# Fitting a helical minibinder to an exposed strand of RsmD

An exposed β-strand poses a mixed chemical problem. Its backbone groups need hydrogen-bond partners once water is displaced, while its side chains present nonpolar surface right beside charges. Here that surface belongs to RsmD, the 16S rRNA (guanine(966)-N(2))-methyltransferase of a Geminicoccaceae bacterium, and the binder is a helical protein of 71 residues. All structures and binding outcomes below are computed predictions, not laboratory measurements.

Target sequence: MTAPRIIAGRLKNRRVKVPEGNLIRPTAERMREALFSILGAEIEGARFLDLFAGSGAIGLEALSRGASTATFVEQDPAALAALRDTIRRLGVEREARVIGRDARNLGHAHDVFDLVYADPPYRSGLHATTLDGLRQGGWIDGNSLCVTERAAEEEVASCAGFMLVDDRRYGAGCVSFYRLI

Starting binder: SSERIRRLFEANREQMALAVRAKGQPLLERNIEKLARAAGAERLAAYLEERRDEDPELREVYERFLAVVAR

Every residue with a three-digit number belongs to the target, and the rest belong to the binder. In the starting model, binder helix 1 follows the strand: R4 pairs with D166, L8 rests against L164, and N12 and Q15 hydrogen-bond to the target backbone. Helix 2 sets N31, K34 and L35 over the surface around M163, V165 and R179. Each mutant is made from the running best and compared with it.

## 1. E29→D + E50→R

The predicted binding outlook for E29→D + E50→R is positive. The first replacement shortens an acidic side chain on helix 2, and the second reverses a charge on helix 3. Neither position touches the target consistently, before or after, so the contacts do not explain the gain. Both replacements are carried forward.

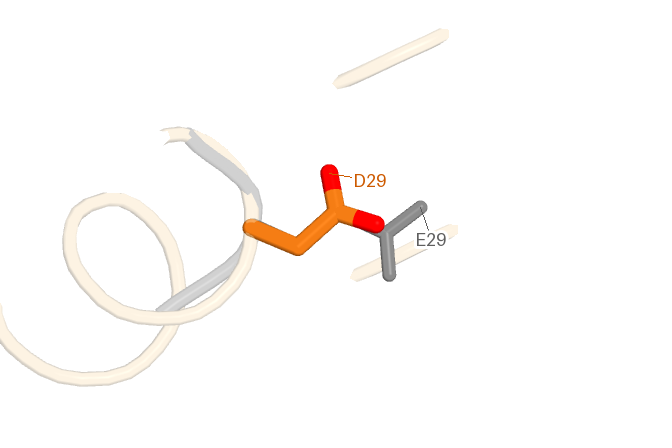
Binder E29→D is shown with the old side chain gray and the new one orange; target residues, blue in close-ups, are too distant to appear here. In every panel, a dashed line is a polar contact in that particular model; the description keeps to bonds found in a majority of the models.

## 2. N31→M + K34→I

With N31→M + K34→I, the binder's predicted affinity rises sharply. On helix 2, N31 lies against M163 and R179 and hydrogen-bonds to the L180 backbone, while K34 touches V165 and holds its positive charge near R179. Their successors, M31 and I34, both settle onto M163 and I181.

The pose shifts as well. L8 trades D166 and D167 for V165, A11 meets L164, and Q15 gains a hydrogen bond to the F162 backbone. Covering a nonpolar patch and relieving repulsion probably outweigh the bond lost at position 31, though the two replacements cannot be credited separately. This mutant becomes the running best.

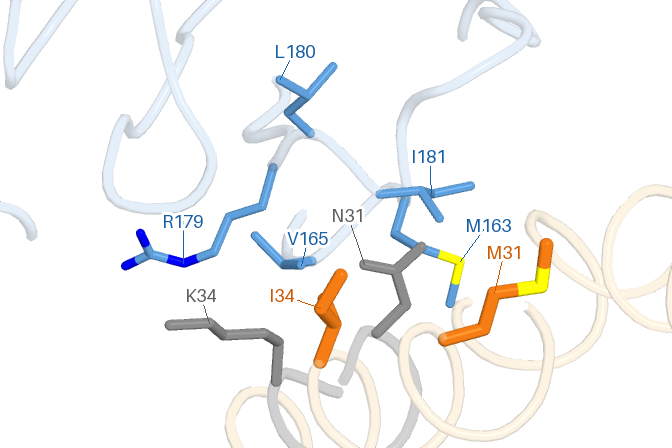
Binder N31→M + K34→I is shown with target M163, V165, R179, L180 and I181, the old binder laid onto the new pose.

## 3. R4→P + I34→F + A38→I

R4→P + I34→F + A38→I is expected to lower affinity greatly. In the running best, R4 forms a salt bridge with D166, I34 covers M163 and I181, and A38 sits against V165. The mutant cannot be placed reliably on the target, so its contacts are unknown. Proline removes the charge and may disturb helix 1, while the larger side chains may crowd the face of helix 2.

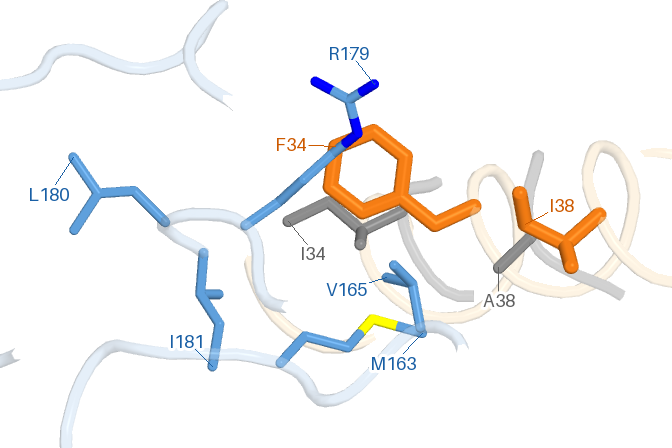
Binder I34→F + A38→I is shown with target M163, V165, R179, L180 and I181.

## 4. Q15→L + R30→F + M31→R

Modelled with Q15→L + R30→F + M31→R, the binder falls far short of the running best. Q15 normally hydrogen-bonds to the backbone of G161 and F162, and R30 to that of G142 and L180. Leucine and phenylalanine side chains can do neither, and arginine at 31 would bring a charge to the M163 and I181 patch. No dependable pose emerges, and any of these mismatches could be responsible.

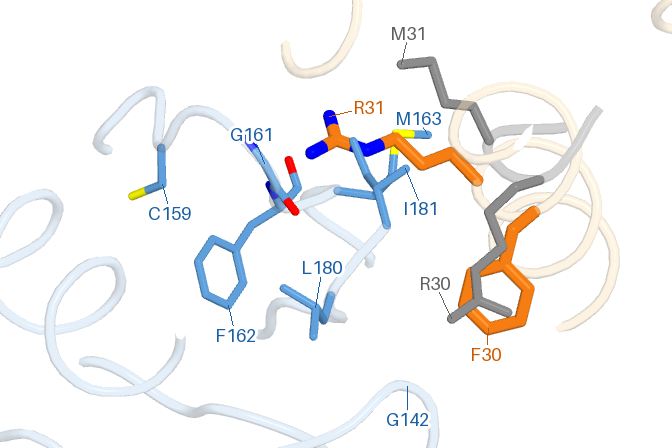
Binder R30→F + M31→R is laid onto the earlier pose near target G142, G161, F162, M163, L180 and I181.

## 5. R7→N + L8→D

For R7→N + L8→D, predicted binding goes down steeply. R7 only grazes D167, whereas L8 is seated on L164 and V165. The mutant's position on the target is uncertain, but aspartate is the likelier culprit: it would remove nonpolar packing and put a negative charge near the acidic D166 and D167.

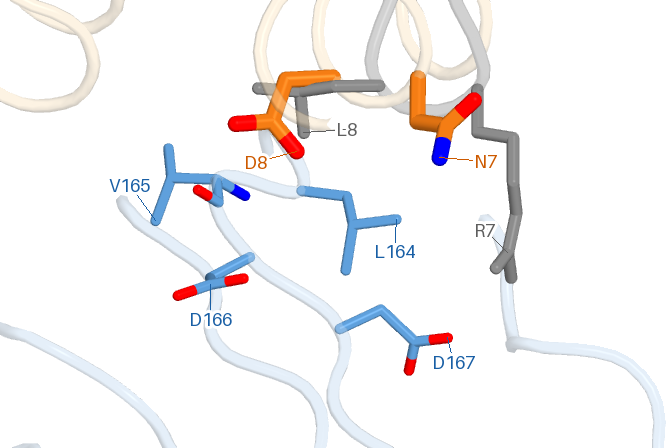
Binder R7→N + L8→D is shown with target L164, V165, D166 and D167.

## 6. L8→K + R37→A

The L8→K + R37→A mutant is predicted to bind far less avidly than the running best. Alanine removes a positive charge near R179, which on its own might seem helpful. Lysine, however, puts a charged group where leucine meets L164 and V165, and no convincing complex forms in the model. Together with the previous mutant, this suggests that position 8 dislikes either charge, although neither is tested alone.

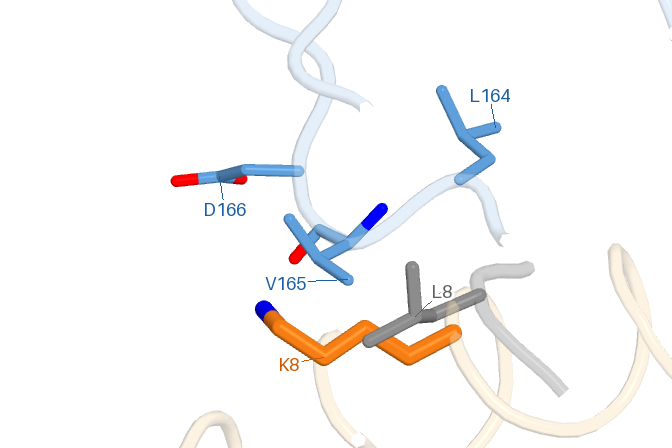
Binder L8→K is shown with target L164, V165 and D166.

## 7. A11→Q + N12→E + Q15→Y

The computed binding outlook for A11→Q + N12→E + Q15→Y is strongly negative. These residues hold helix 1 along the strand: A11 touches L164, N12 hydrogen-bonds to the L164 backbone, and Q15 bonds to the backbone of G161 and F162. The mutant has no reliable pose. Every replacement is larger and both original amides are gone, so crowding and lost hydrogen bonds are both plausible causes.

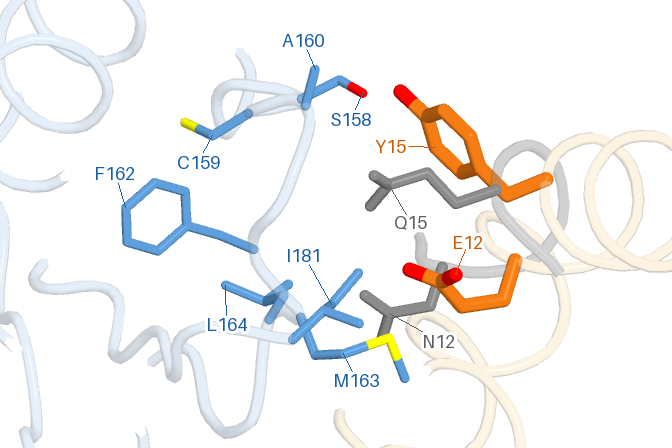
Binder N12→E + Q15→Y is laid onto the earlier pose near target A160, F162, M163, L164 and I181.

## 8. N12→A + I34→K

With N12→A + I34→K, modelled affinity falls a long way. Alanine cannot reproduce the hydrogen bond from the N12 side chain to the L164 backbone. Lysine returns a charge to the position where I34 covers M163 and I181, close to R179. The model cannot settle on a binding mode, perhaps because both contacting helices lose an anchor at once.

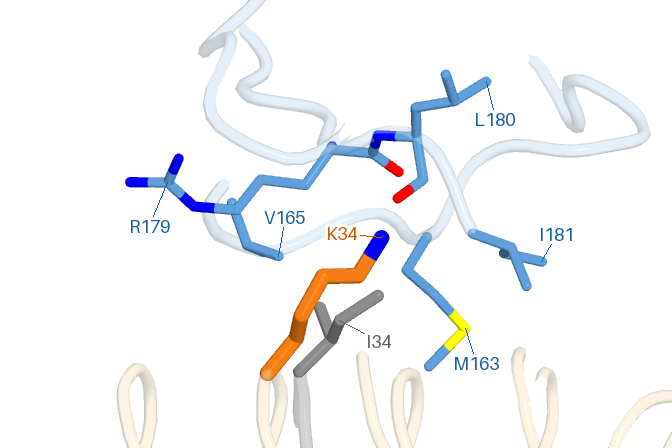
Binder I34→K is laid onto the earlier pose near target M163, V165, R179, L180 and I181.

## 9. S2→Y + L18→E + A36→I

S2→Y + L18→E + A36→I is expected to raise affinity. None of these positions makes a lasting contact with the target in either design. Yet the neighbours of position 36 gain packing, L35 against M163 and R37 against R179. Helix 2 may be seated a little differently, but the contacts do not reveal which replacement is responsible. All three join the running best.

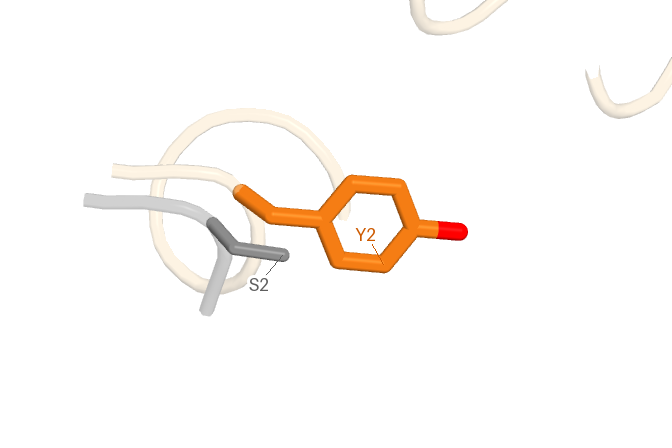
Binder S2→Y is shown, with no target residue near enough to draw.

## 10. N12→L + Q15→Y

Carrying N12→L + Q15→Y, the binder is predicted to underperform the running best by a wide margin. The amides that bond to the backbone of L164, G161 and F162 give way to bulkier, more hydrophobic groups, and no trustworthy pose results. Leucine might still lean on M163 and L164 as N12 does, but it would probably shield the backbone from water without supplying a new partner.

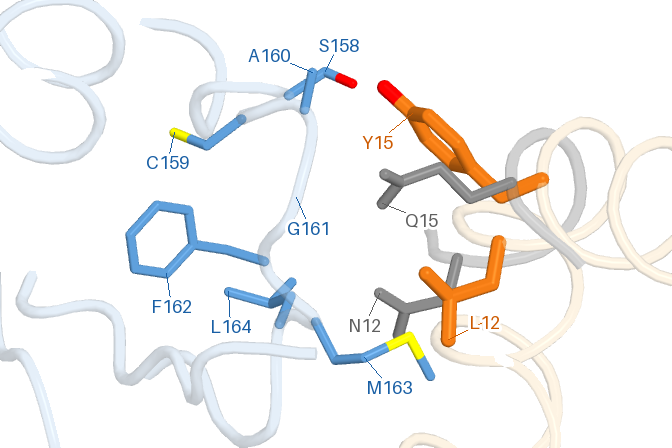
Binder N12→L + Q15→Y is laid onto the earlier pose beside target S158 through L164.

## 11. R4→E + L8→F + R30→F

On making R4→E + L8→F + R30→F, computed binding drops heavily. Glutamate would turn the R4 salt bridge with D166 into a repulsion. A rigid ring at 8 may fit L164 and V165 less well than leucine, and one at 30 cannot hydrogen-bond to G142 and L180. With the mutant's placement unresolved, these explanations cannot be separated.

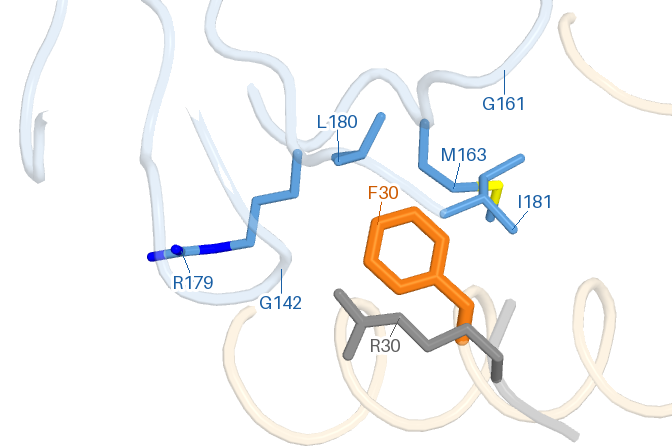
Binder R30→F is laid onto the earlier pose near target G142, G161, M163, R179, L180 and I181.

## 12. R30→F + R37→W

The R30→F + R37→W mutant is expected to bind much less tightly than the running best. F30 keeps the contact with I181 but loses arginine's hydrogen bonds to the G142 and L180 backbone. W37 lies on V165, where R37 lay against the like-charged R179. Elsewhere, L27 and I34 come off I181, while A11 gains a backbone hydrogen bond to S158.

Removing a repulsion and adding aromatic surface evidently do not suffice. A reasonable inference is that R30 helps hold helix 2 against the target's C-terminus, though tryptophan may contribute to the loss.

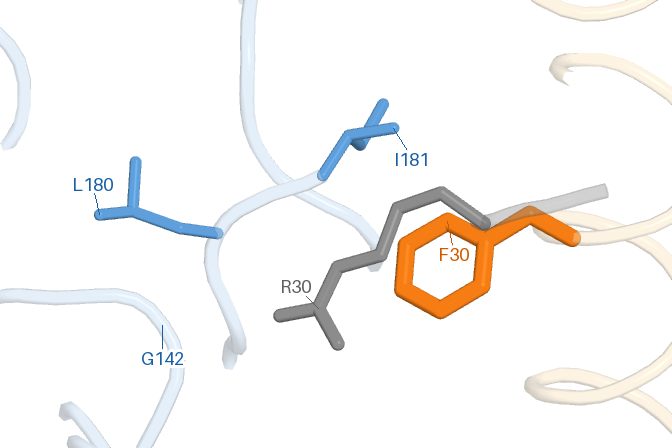
Binder R30→F is shown with target G142, L180 and I181.

## 13. L35→F + A38→G

For L35→F + A38→G, the predicted binding outlook is very poor. F35 still reaches M163, as leucine does, but G38 gives up alanine's contact with V165. On helix 1, N12 stops packing against L164 and L8 picks up D166. Glycine may loosen helix 2, or the larger ring may push the binder slightly out of register.

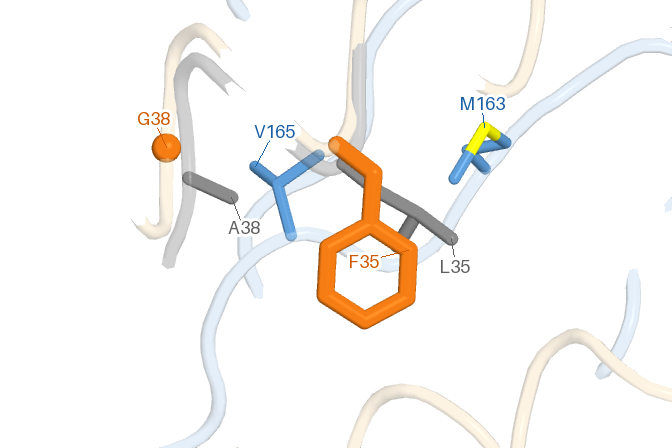
Binder L35→F + A38→G is shown with target M163 and V165.

## 14. R4→A + L8→P + Q15→K

With R4→A + L8→P + Q15→K, predicted affinity falls sharply. A4 loses the salt bridge to D166, and P8 keeps V165 but not L164. K15 merely brushes F162 and I181, without glutamine's backbone hydrogen bonds. R7 takes over the pairing with D166, although this brings it near the positive R168.

A11 and N12 also lose their packing on L164, and I34 leaves I181. Proline may well distort helix 1, and a substitute salt bridge apparently cannot offset such widespread losses.

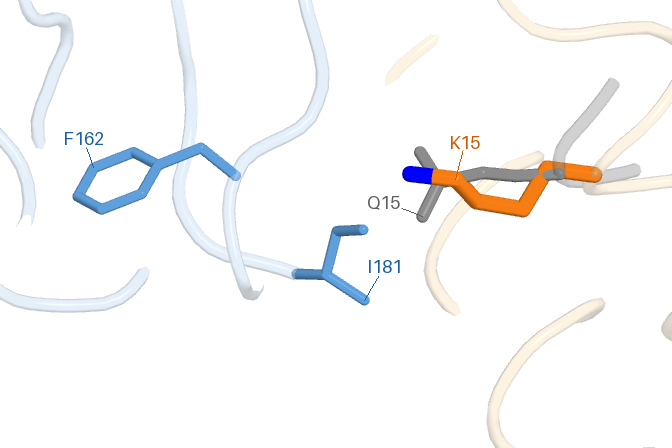
Binder Q15→K is shown with target F162 and I181, the old binder laid onto the new pose.

## 15. A11→L + L35→K

A11→L + L35→K is expected to weaken binding severely. Locally little seems lost: L11 keeps L164 and adds D166, and K35 still lies on M163. However, N12 loses its packing on L164, Q15 its hydrogen bond to G161, and I34 its contact with I181. The larger residue at 11 may prop helix 1 away from the strand, and lysine is probably a poorer partner for methionine than leucine is.

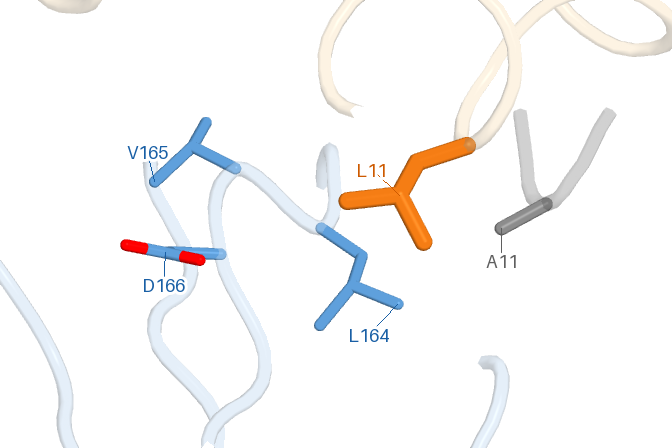
Binder A11→L is shown with target L164, V165 and D166.

## 16. R13→A + F65→I + A67→E

Modelled with R13→A + F65→I + A67→E, the binder underperforms the running best. None of these positions holds a stable target contact in either design, although F65 touches M163 in the starting model. The only interface change is that R4 no longer sits near the like-charged R168, which does not explain a loss. An effect on the binder's own fold is possible.

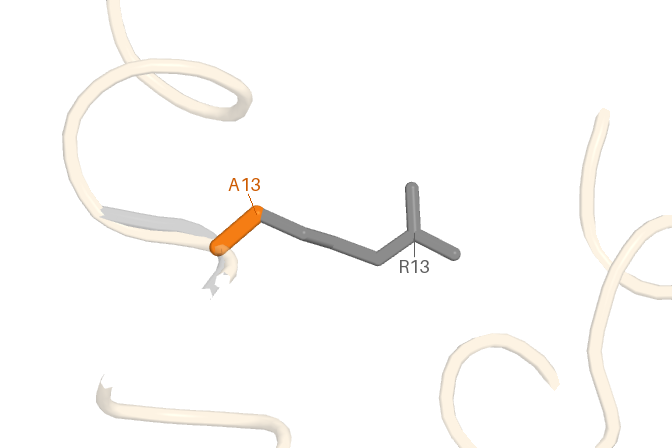
Binder R13→A is shown, with no target residue close enough to appear.

## 17. M31→N + I34→K

For M31→N + I34→K, predicted binding goes down dramatically. These replacements restore the starting residues where M31 and I34 cover M163 and I181, and where I34 now also touches R179. The binder no longer takes up a well-defined pose. This reversal supports the reading of mutant 2, that the patch prefers nonpolar partners, but again tests the two positions together.

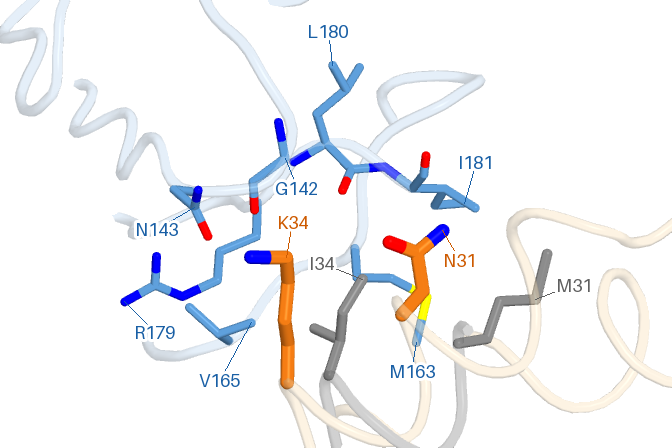
Binder M31→N + I34→K is laid onto the earlier pose near target G142, M163, V165, R179, L180 and I181.

## 18. N12→A + I34→V

The N12→A + I34→V mutant is predicted to bind far more weakly than the running best. A12 retains M163 but loses both the packing and the backbone hydrogen bond with L164. V34 retains M163 and R179 but no longer reaches I181.

The pose shifts, bringing R7 against R168 and breaking the R4 salt bridge and the Q15 bond to G161. Keeping position 34 nonpolar therefore does not rescue a mutant carrying N12→A. That points toward N12, although valine's shorter reach may also matter.

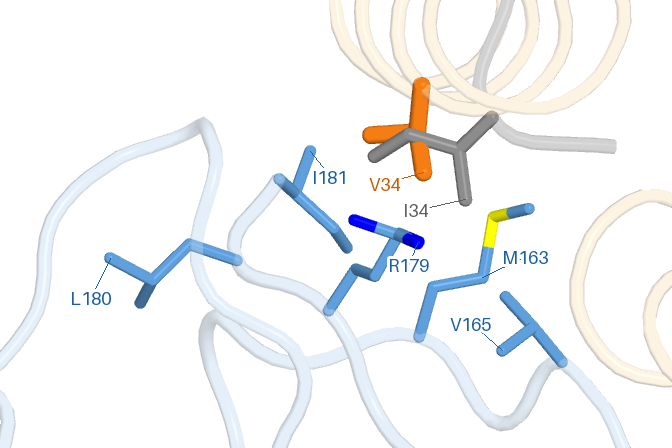
Binder I34→V is shown with target M163, V165, R179, L180 and I181.

## The final design

The best design overall is mutant 9, which carries E29→D + E50→R, N31→M + K34→I and S2→Y + L18→E + A36→I. It is predicted to bind far better than the starting binder, and its interface is modelled with confidence.

Final binder: SYERIRRLFEANREQMAEAVRAKGQPLLDRMIEILIRAAGAERLAAYLERRRDEDPELREVYERFLAVVAR

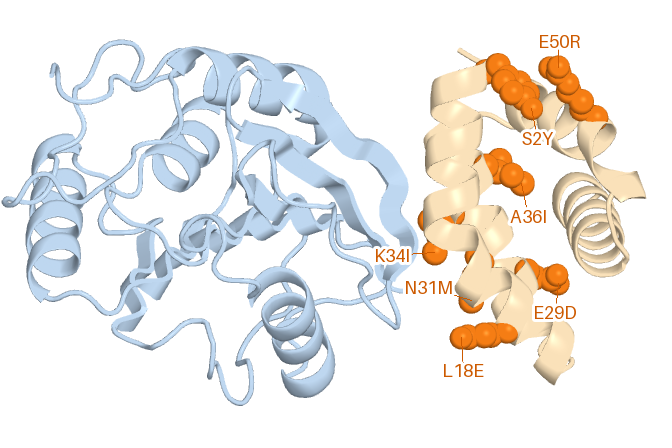
The whole final complex is shown with the target pale blue, the binder pale orange and the side chains that differ from the start as orange spheres.

## What this target wants from a binder

The predictions favor a nonpolar centre bordered by side chains that hydrogen-bond to the target backbone. The clearest evidence concerns binder M31 and I34, which cover target M163 and I181: introducing the pair greatly improves predicted binding, and reverting it does the opposite. Around them, the favored design keeps leucine at 35 on M163 and at 8 on L164 and V165, with small alanines at 11 and 38 where the helices approach the strand.

At the border, the predictions favor amides at 12 and 15 for the backbone of L164, G161 and F162. They also favor arginine at 30 for the backbone of G142 and L180, and a positive charge at 4 opposite D166.

They argue against charges at 8, 31, 34 or 35, hydrophobic substitutes for the backbone-binding residues, extra bulk at close contacts, and proline or glycine in the contacting helices. Positions away from the interface can move predicted binding in either direction. Because every mutant combines replacements, these preferences for individual positions remain inferences.